Designing a minibinder against a VapC family toxin: what each change does at the interface

The target is a type II toxin-antitoxin system VapC family toxin from Cyanophyceae, and the chain used here may be only one domain of it. VapC toxins are generally known as RNA-cutting enzymes that a partner antitoxin keeps in check.

Target sequence: MTLRILDTDHISLILRGHAQVIRQLQSFNSQEWAVTIISIQEIFNGWIVSLNDPKYQDRQVELYTRLWHSNQFFQKAQVLNFDTSAQDRYDQTRLLYPDLKKPRLEKDVKIAAIAQANQAIVVTRNQRDFTLVPGLQLEDWSLPTSP

The binder is a 94-residue minibinder, and it starts out as follows.

Starting binder sequence: SRREEIARRLAAVVEGAKSPDELVEALLEAQYEVRGGAFFLGELEEIFDEAYRAIESEPDPQEKLRRAAEEAVVIADILDLDVSEIRAAAERLQ

Modelled complex:
Amino acid sequence: MTLRILDTDHISLILRGHAQVIRQLQSFNSQEWAVTIISIQEIFNGWIVSLNDPKYQDRQVELYTRLWHSNQFFQKAQVLNFDTSAQDRYDQTRLLYPDLKKPRLEKDVKIAAIAQANQAIVVTRNQRDFTLVPGLQLEDWSLPTSP
Amino acid sequence: SRREEIARRLAAVVEGAKSPDELVEALLEAQYEVRGGAFFLGELEEIFDEAYRAIESEPDPQEKLRRAAEEAVVIADILDLDVSEIRAAAERLQ
């Protein structure tokens, strides 16, 4: 059984009701896929930043409800931690590939490290950045399936 | 200001970009700098996703660059950056 780790973008697609991604997720048993604590960090931070932004002060009910739905989703998911094995892989990857030290890539490289530690496939729309990590297997469930 | 610096840097990249990849990289950096790495959720994320997908789905490199310049104006506007120089640079590419 090959584990699939959902990148943050796919979790966001699921929470927004993306039909094709949801159908792909439903084709897997709950033990066959996971999320990482890094994606929990990203999604909760996204809602918290929006909730604190004066620009969105008229949208409090909507934003808290989206945070609440995110929390409900994560309570049902298998969540992988950023542990010592992931830290070591993360550090080694950035040492060997200095372009991956860019601050904007930090969380992607952490997700990749967790995936490597679990011999997992990363499910992402972000082929551009994840292909920079050598040897990582990628899928994109948002793409149309070929006949 | 910080936003003014980001806007000027984006405009310069749009003006001088030789490849779509250079412009996409600059947009991703600007997005990160404005939000401190916070993930965009909701309809804003949809707009960003559509913009980057539109750029990446264009097979011709020169048309991809033109598309990236068009989307740079859309992205910068959502980030609350002053788009005037970015728009002018994008129009000169067309």
């Amino acid at each position: 059984m090959t584990l699939r780790i959902l990148d943050t973008d796919h979790i966001s697609l699921i929470l927004r009701g993306h039909a094709q991604v949801i159908r792909q997720l439903q084709s897997f048993n709950s033990q066959e896929w996971a999320v990482t604590i890094i994606s929990i960090q990203e999604i909760f931070n996204g809602w918290i930043v929006s909730l604190n932004d004066p620009k969105y002060q008229d949208r409090q009910v909507e934003l808290y409800t989206r945070l609440w739905h995110s929390n409900q989703f994560f309570q049902k998911a298998q969540v992988l931690n950023f542990d010592t094995s992931a830290q070591d892989r993360y550090d080694q990857t950035r040492l060997l590939y200095p372009d991956l030290k860019k601050p904007r890539l930090e969380k992607d490289v952490k997700i990749a490290a967790i995936a490597q530690a679990n011999q997992a496939i990363v499910v992402t729309r972000n082929q551009r950045d994840f292909t920079l990590v050598p040897g990582l297997q990628l899928e994109d469930w948002s793409l149309p399936t070929s006949p | 200001s910080r936003r003014e610096e980001i806007a000027r840097r984006l405009a310069a990249v749009v003006e001088g970009a030789k490849s779509p990849d250079e412009l996409v990289e600059a947009l991703l950096e600007a997005q990160y700098e404005v939000r401190g790495g916070a993930f965009f959720l909701g309809e804003l994320e949809e707009i960003f996703d559509e913009a980057y997908r539109a750029i990446e789905s264009e097979p011709d490199p020169q048309e991809k660059l033109r598309r990236a310049a068009e989307e740079a104006v859309v992205i910068a506007d959502i980030l609350d950056l002053d788009v005037s120089e970015i728009r002018a640079a994008a129009e000169r590419l067309q």

The site on the target is mostly helical and strongly basic. Arg16, Arg66, Arg104 and Arg128 sit in helices, while Lys55, Lys102 and Arg125 sit in loops. Among them lie an acidic residue, Glu42, and a less polar patch with Ile43, Gly46, Trp47 and Val49. The binder meets this surface with its second helix (Asp21 to Arg35), the loop after it (Ala38 to Leu41) and its third helix (Glu43 to Arg53). Nothing here was measured at the bench: the structures and the outcomes are all computed. Each candidate below is made from the best design so far and compared with it.

Introduce arginine in place of the binder's Glu46, in helix 3, and what you get is no predicted shift in binding, so the starting design stays the best. Glu46 forms a salt bridge with the target's Arg16; Arg46 instead sets a positive charge near that same arginine. Swapping attraction for repulsion should hurt, yet the prediction hardly moves, and the contacts don't explain why.

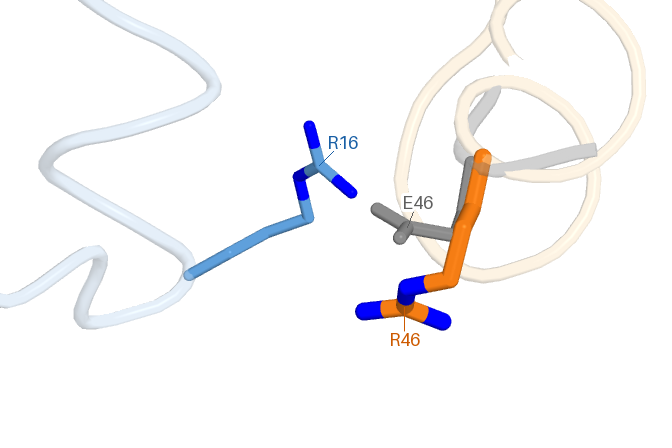
Close-up of arginine in place of the binder's Glu46 near the target's Arg16, with the old side chain gray, the new one orange and the target blue. Each close-up shows one of several predicted models, with close polar atoms joined by dashes; the text follows the consensus of the predictions, so the two can differ.

Next comes alanine in place of the binder's Arg53, also in helix 3. Modelled in complex with the target, this candidate is seemingly no different as a binder, and the start remains the reference. Arg53 sits near the target's Arg125, like charge facing like charge, and Ala53 makes no steady contact. The backbone of Asp21 picks up a hydrogen bond to Arg128. Arg53 probably contributes little, since it has no favorable partner to lose.

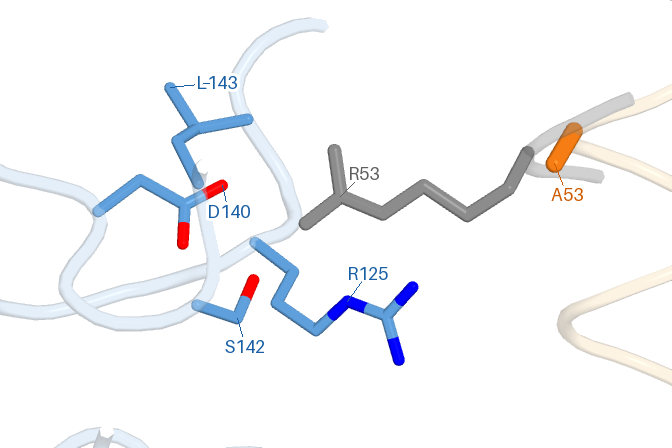
Close-up of alanine in place of the binder's Arg53, with the target's Arg125, Asp140, Ser142 and Leu143.

Now two changes in helix 2: aspartate in place of Glu25 and aspartate in place of Arg35. For this candidate, the interface with the target is predicted to bind worse, and the design is not kept. Glu25 has salt bridges with the target's Lys102, Arg104 and Arg128; Asp25 keeps only the two arginines, perhaps because its side chain is shorter. Arg35 packs against Val49, and Asp35 finds no steady contact. The two losses can't be weighed separately.

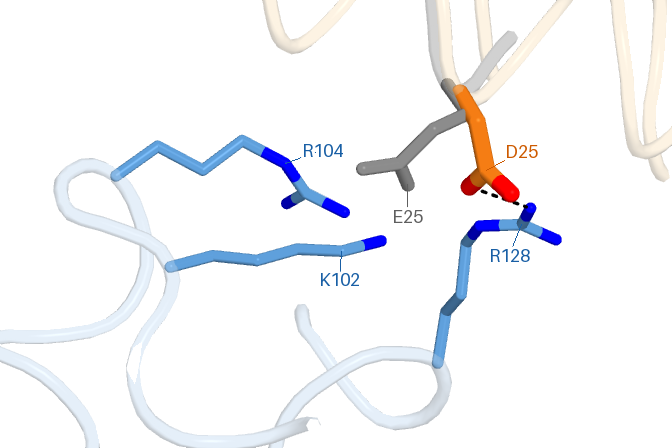
Close-up of aspartate in place of the binder's Glu25, with the target's Lys102, Arg104 and Arg128.

Another pair: aspartate in place of Tyr32 in helix 2, and glutamate in place of Phe39 in the loop. In simulations of the complex, this candidate is predicted to bind less favorably than the best design so far, which is still the start. Tyr32 packs against the target's Pro103 and Arg104, and Asp32 keeps only Arg104. Phe39 packs on Thr8, Ser12 and Glu42; Glu39 hydrogen-bonds to Ser12 and pairs backbone to backbone with Glu42, but brings a second negative charge beside it. Leu41 gains packing on Ser50, while Glu29 loses its salt bridge with Arg104. Lost nonpolar surface is a likely factor, though the pair hides which change matters more.

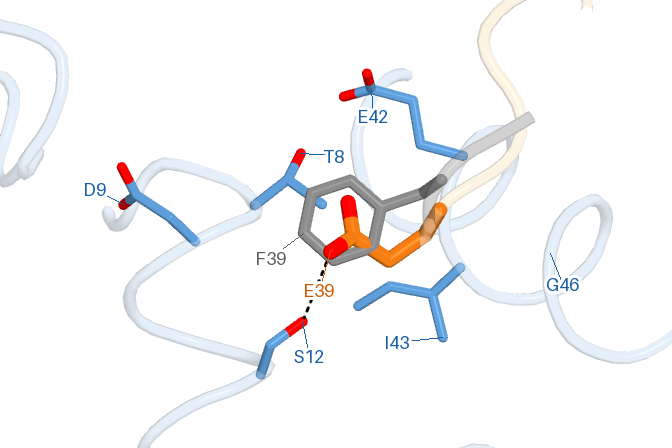
Close-up of glutamate in place of the binder's Phe39, with the target's Thr8, Asp9, Ser12, Glu42, Ile43 and Gly46.

Back to helix 3, with aspartate in place of Glu46. Introduce it and you get no real shift in predicted binding; the start stays in place. The salt bridge with the target's Arg16 survives, as one might expect when the charge is kept and only the length changes.

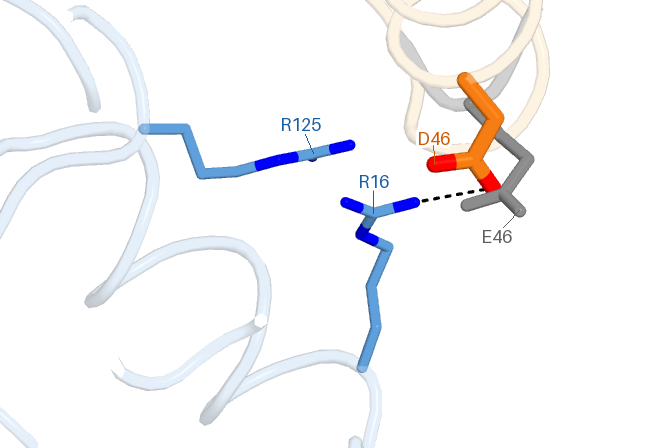
Close-up of aspartate in place of the binder's Glu46, with the target's Arg16 and Arg125.

The next candidate has alanine in place of Val24 in helix 2. Modelled against the target, it is seemingly a weaker binder, and it is dropped. Val24 packs on the target's Arg128, whereas Ala24 only grazes it. Glu56 gains a salt bridge with Arg128, which evidently doesn't compensate in the prediction. The smaller side chain probably leaves too little surface against the arginine.

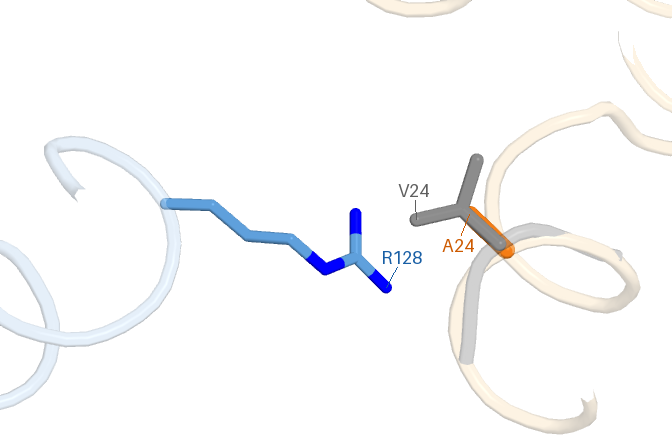
Close-up of alanine in place of the binder's Val24, beside the target's Arg128.

Then tryptophan in place of Asp21 in helix 2, together with threonine in place of Ala38 in the loop. For this candidate, the interface is predicted to bind worse, so the start carries on. Asp21 has a salt bridge with the target's Arg128, and Trp21 packs on that arginine instead. Ala38 packs on Val49, while Thr38 makes only slight contact with Glu42. Glu56 gains a salt bridge with Arg128 as Glu25 loses its own. Less charge pairing and less packing may both contribute, and the pair doesn't separate them.

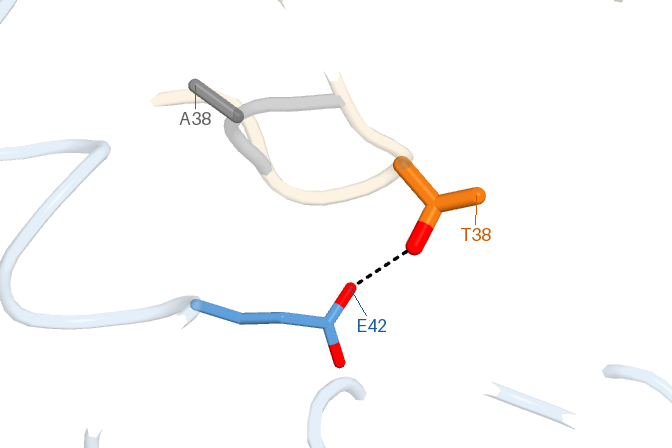
Close-up of threonine in place of the binder's Ala38 near the target's Glu42, with the old binder laid onto the new pose.

Two neighbors in helix 3 change next: serine in place of Glu45 and arginine in place of Glu46. In simulations of the complex, this candidate is expected to bind less favorably than the best design so far. Glu45 has a hydrogen bond to the target's Ser12 and a salt bridge with Arg16; Ser45 keeps only a hydrogen bond to Arg16. Arg46 scarcely meets Arg16. Since arginine at 46 alone made no difference, the loss points to position 45, where a charged partner for Arg16 disappears.

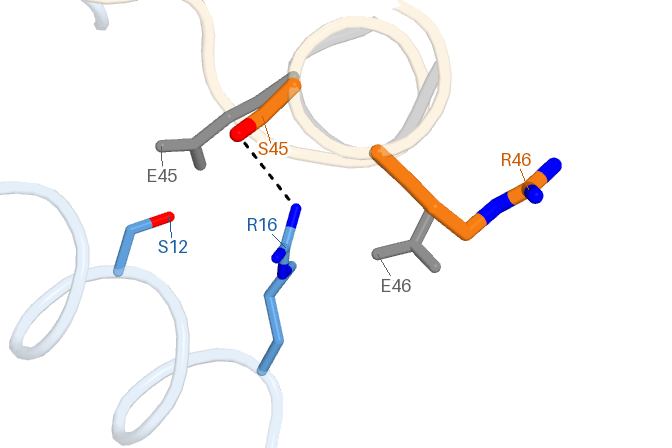
Close-up of serine in place of the binder's Glu45 and arginine in place of Glu46, with the target's Ser12 and Arg16.

Introduce glutamate in place of Tyr32 and leucine in place of Arg35, both in helix 2, and what you get is a large predicted decline in binding. The start is retained. Glu32 still packs on the target's Arg104 but no longer on Pro103, and Leu35 has no steady contact where Arg35 packed on Val49. Glu25 loses its salt bridge with Arg128 and Glu29 its salt bridge with Arg104, while Glu56 gains one with Arg128. Losing the aromatic ring is a plausible part of this, but the changes come together.

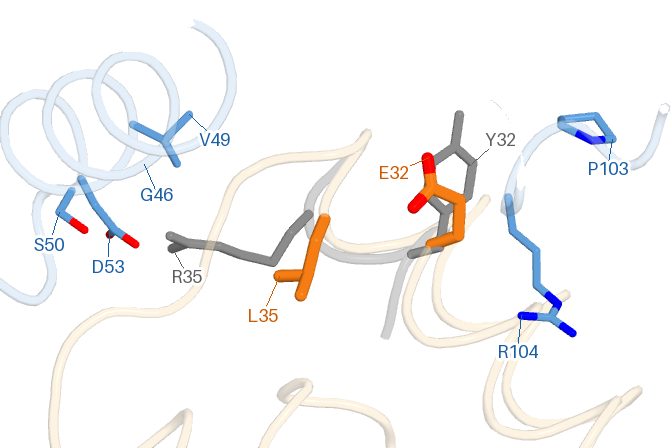
Close-up of glutamate in place of the binder's Tyr32 and leucine in place of Arg35, with the target's Gly46, Val49, Ser50, Asp53, Pro103 and Arg104.

Next, tryptophan in place of Leu28 in helix 2 and aspartate in place of Arg53 in helix 3. The modelled complex is seemingly that of a weaker binder, and neither change is kept. Trp28 still packs on the target's Arg104, as Leu28 does, and Asp53 turns a like-charge clash with Arg125 into a salt bridge. Against that, Glu25 loses its salt bridge with Arg128. The bulkier Trp28 may disturb its surroundings, but this pair can't prove it.

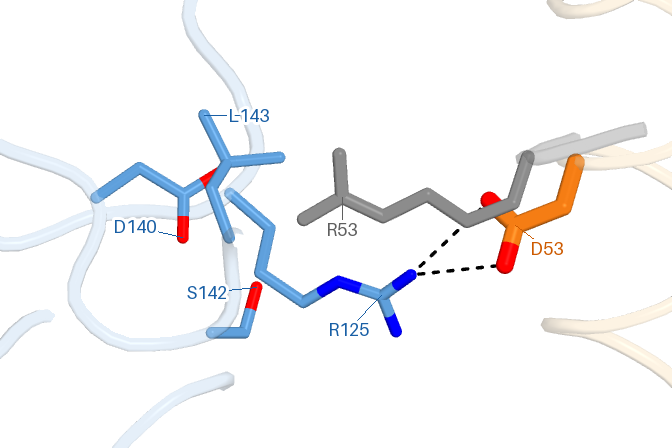
Close-up of aspartate in place of the binder's Arg53, with the target's Arg125, Asp140, Ser142 and Leu143.

Now tryptophan in place of Glu25 in helix 2 and phenylalanine in place of Gly42 in the loop. For this candidate, the interface is predicted to bind far worse, and the start stands. Glu25 holds salt bridges with the target's Lys102, Arg104 and Arg128, and Gly42 lightly touches Arg16 and Trp47. The model can't place either new side chain reliably, so no contacts can be read. Replacing an acid that faces three basic residues is a likely cost, with the share of Phe42 unknown.

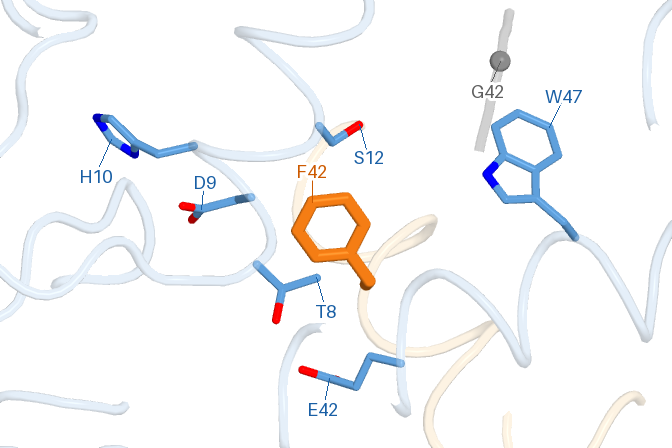
Close-up of phenylalanine in place of the binder's Gly42, the variant laid onto the earlier design's pose, with the target's Thr8, Asp9, His10, Ser12, Glu42 and Trp47.

A gentler pair in helix 2 follows: glutamate in place of Asp21 and phenylalanine in place of Tyr32. In simulations, this candidate is predicted to bind about as favorably as the best design so far, which doesn't change. Glu21 hardly reaches the target's Arg128, so the salt bridge is lost, yet Phe32 packs on Pro103 and Arg104 just as Tyr32 does. Keeping the aromatic ring probably helps this pair hold level.

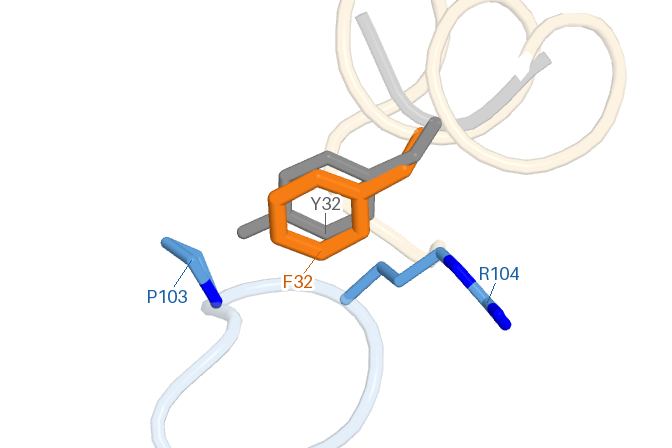
Close-up of phenylalanine in place of the binder's Tyr32, with the target's Pro103 and Arg104.

Introduce histidine in place of Phe39 in the loop, with aspartate in place of Glu46 in helix 3, and what you get is a predicted improvement in binding. Both changes are carried forward in a new best design. His39 packs on the target's Glu42 and hydrogen-bonds to it, giving up Thr8 and Ser12, and Asp46 keeps its salt bridge with Arg16. Tyr32 gains a hydrogen bond to the backbone of Pro103, and Arg35 one to Ser50. Aspartate at 46 alone was neutral, so the gain points to position 39, perhaps through a polar partner for Glu42.

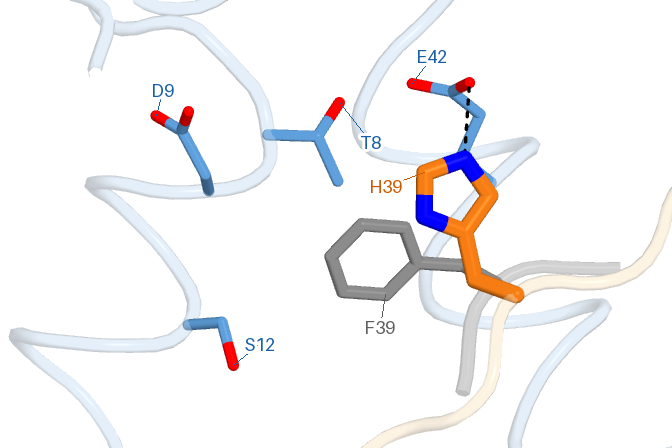
Close-up of histidine in place of the binder's Phe39, with the target's Thr8, Asp9, Ser12 and Glu42.

On that new background, tyrosine replaces Leu28 in helix 2. Modelled with the target, this candidate is seemingly a weaker binder, so the design with His39 and Asp46 stays the best. Tyr28 packs on the target's Arg104 and Arg128, just as Leu28 does. The difference shows up elsewhere: Arg35 loses its packing on Val49 and its hydrogen bonds to Ser50 and the backbone of Gly46. Ala38 gains packing on Asn45, and His39 a backbone-to-backbone hydrogen bond with Glu42. The larger side chain may shift the binder slightly.

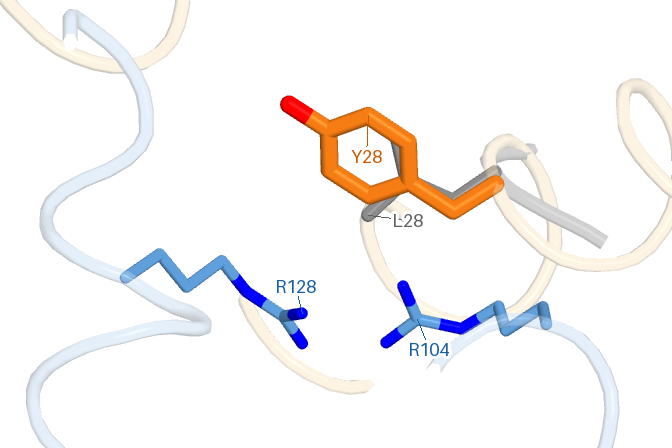
Close-up of tyrosine in place of the binder's Leu28, with the target's Arg104 and Arg128.

Then asparagine in place of Tyr32 in helix 2 and phenylalanine in place of Asp49 in helix 3. For this candidate, the interface is predicted to bind far worse, and the best design is unchanged. Tyr32 packs on the target's Pro103 and Arg104 and hydrogen-bonds to the backbone of Pro103, while Asp49 has a salt bridge with Arg125. Neither replacement settles into a position the model trusts. An aromatic ring and a negative charge are lost together, so the blame can't be divided.

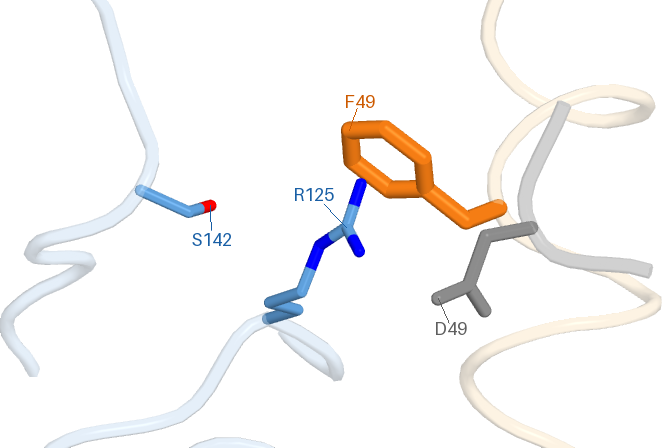
Close-up of phenylalanine in place of the binder's Asp49, the variant laid onto the earlier design's pose, with the target's Arg125 and Ser142.

Last, leucine in place of His39 in the loop. In simulations of the complex, this candidate is predicted to bind more favorably than the best design so far, and it takes over that place. His39 packs on the target's Glu42 and hydrogen-bonds to it; Leu39 keeps the packing without the hydrogen bond. That bond is evidently not essential in the prediction. A compact, nonpolar side chain may simply suit this spot better than a bulky ring or a polar one.

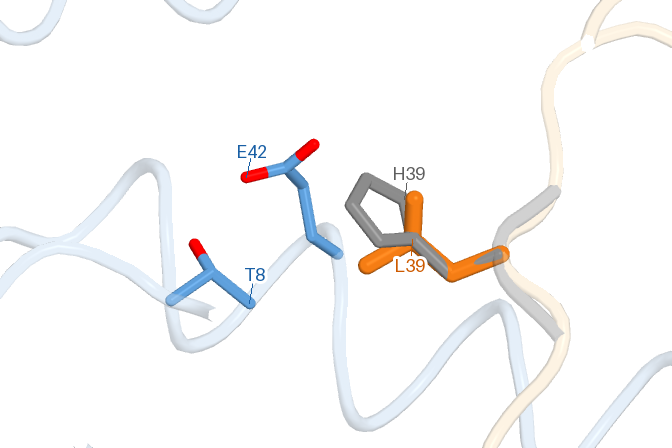
Close-up of leucine in place of the binder's His39, with the target's Thr8 and Glu42.

The overall best design therefore differs from the start by leucine at 39 and aspartate at 46, and it is predicted to be a far better binder than the start.

Final binder sequence: SRREEIARRLAAVVEGAKSPDELVEALLEAQYEVRGGALFLGELEDIFDEAYRAIESEPDPQEKLRRAAEEAVVIADILDLDVSEIRAAAERLQ

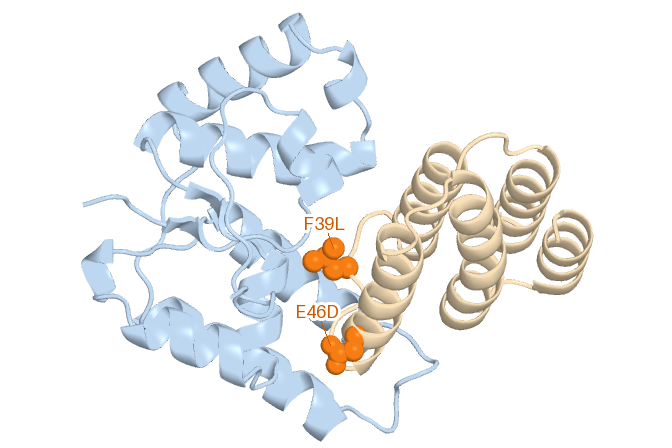
The whole final complex, with the target pale blue, the binder pale orange and the side chains that differ from the start shown as orange spheres.

So what does this target want from a binder? Above all, the predictions favor acidic side chains facing its basic residues. Glu25 answers Lys102, Arg104 and Arg128, Glu29 answers Arg104, Glu45 answers Arg16 and Asp49 answers Arg125. The case for 45 is fairly clear; those for 25 and 49 rest on paired changes, and 29 was never varied. Not every charge counts equally, since position 46 tolerates glutamate, aspartate or even arginine, at least in the starting design.

Between those charges, the predictions favor well-fitted packing. Position 24 wants valine rather than alanine, and 28 wants leucine rather than tyrosine, with tryptophan also doubtful. Position 32 appears to want an aromatic ring: phenylalanine held level in a pair, while aspartate, glutamate and asparagine all appeared in losing pairs. Arg35 looks worth keeping, though it too was tested only in pairs. At 39, leucine is predicted to beat histidine, which in turn looks better than phenylalanine, and an acid beside Glu42 looks unwise.

Arg53 seems free to become alanine. It's best to be wary of bulk at 42 and of changes at 38, though neither was tested alone.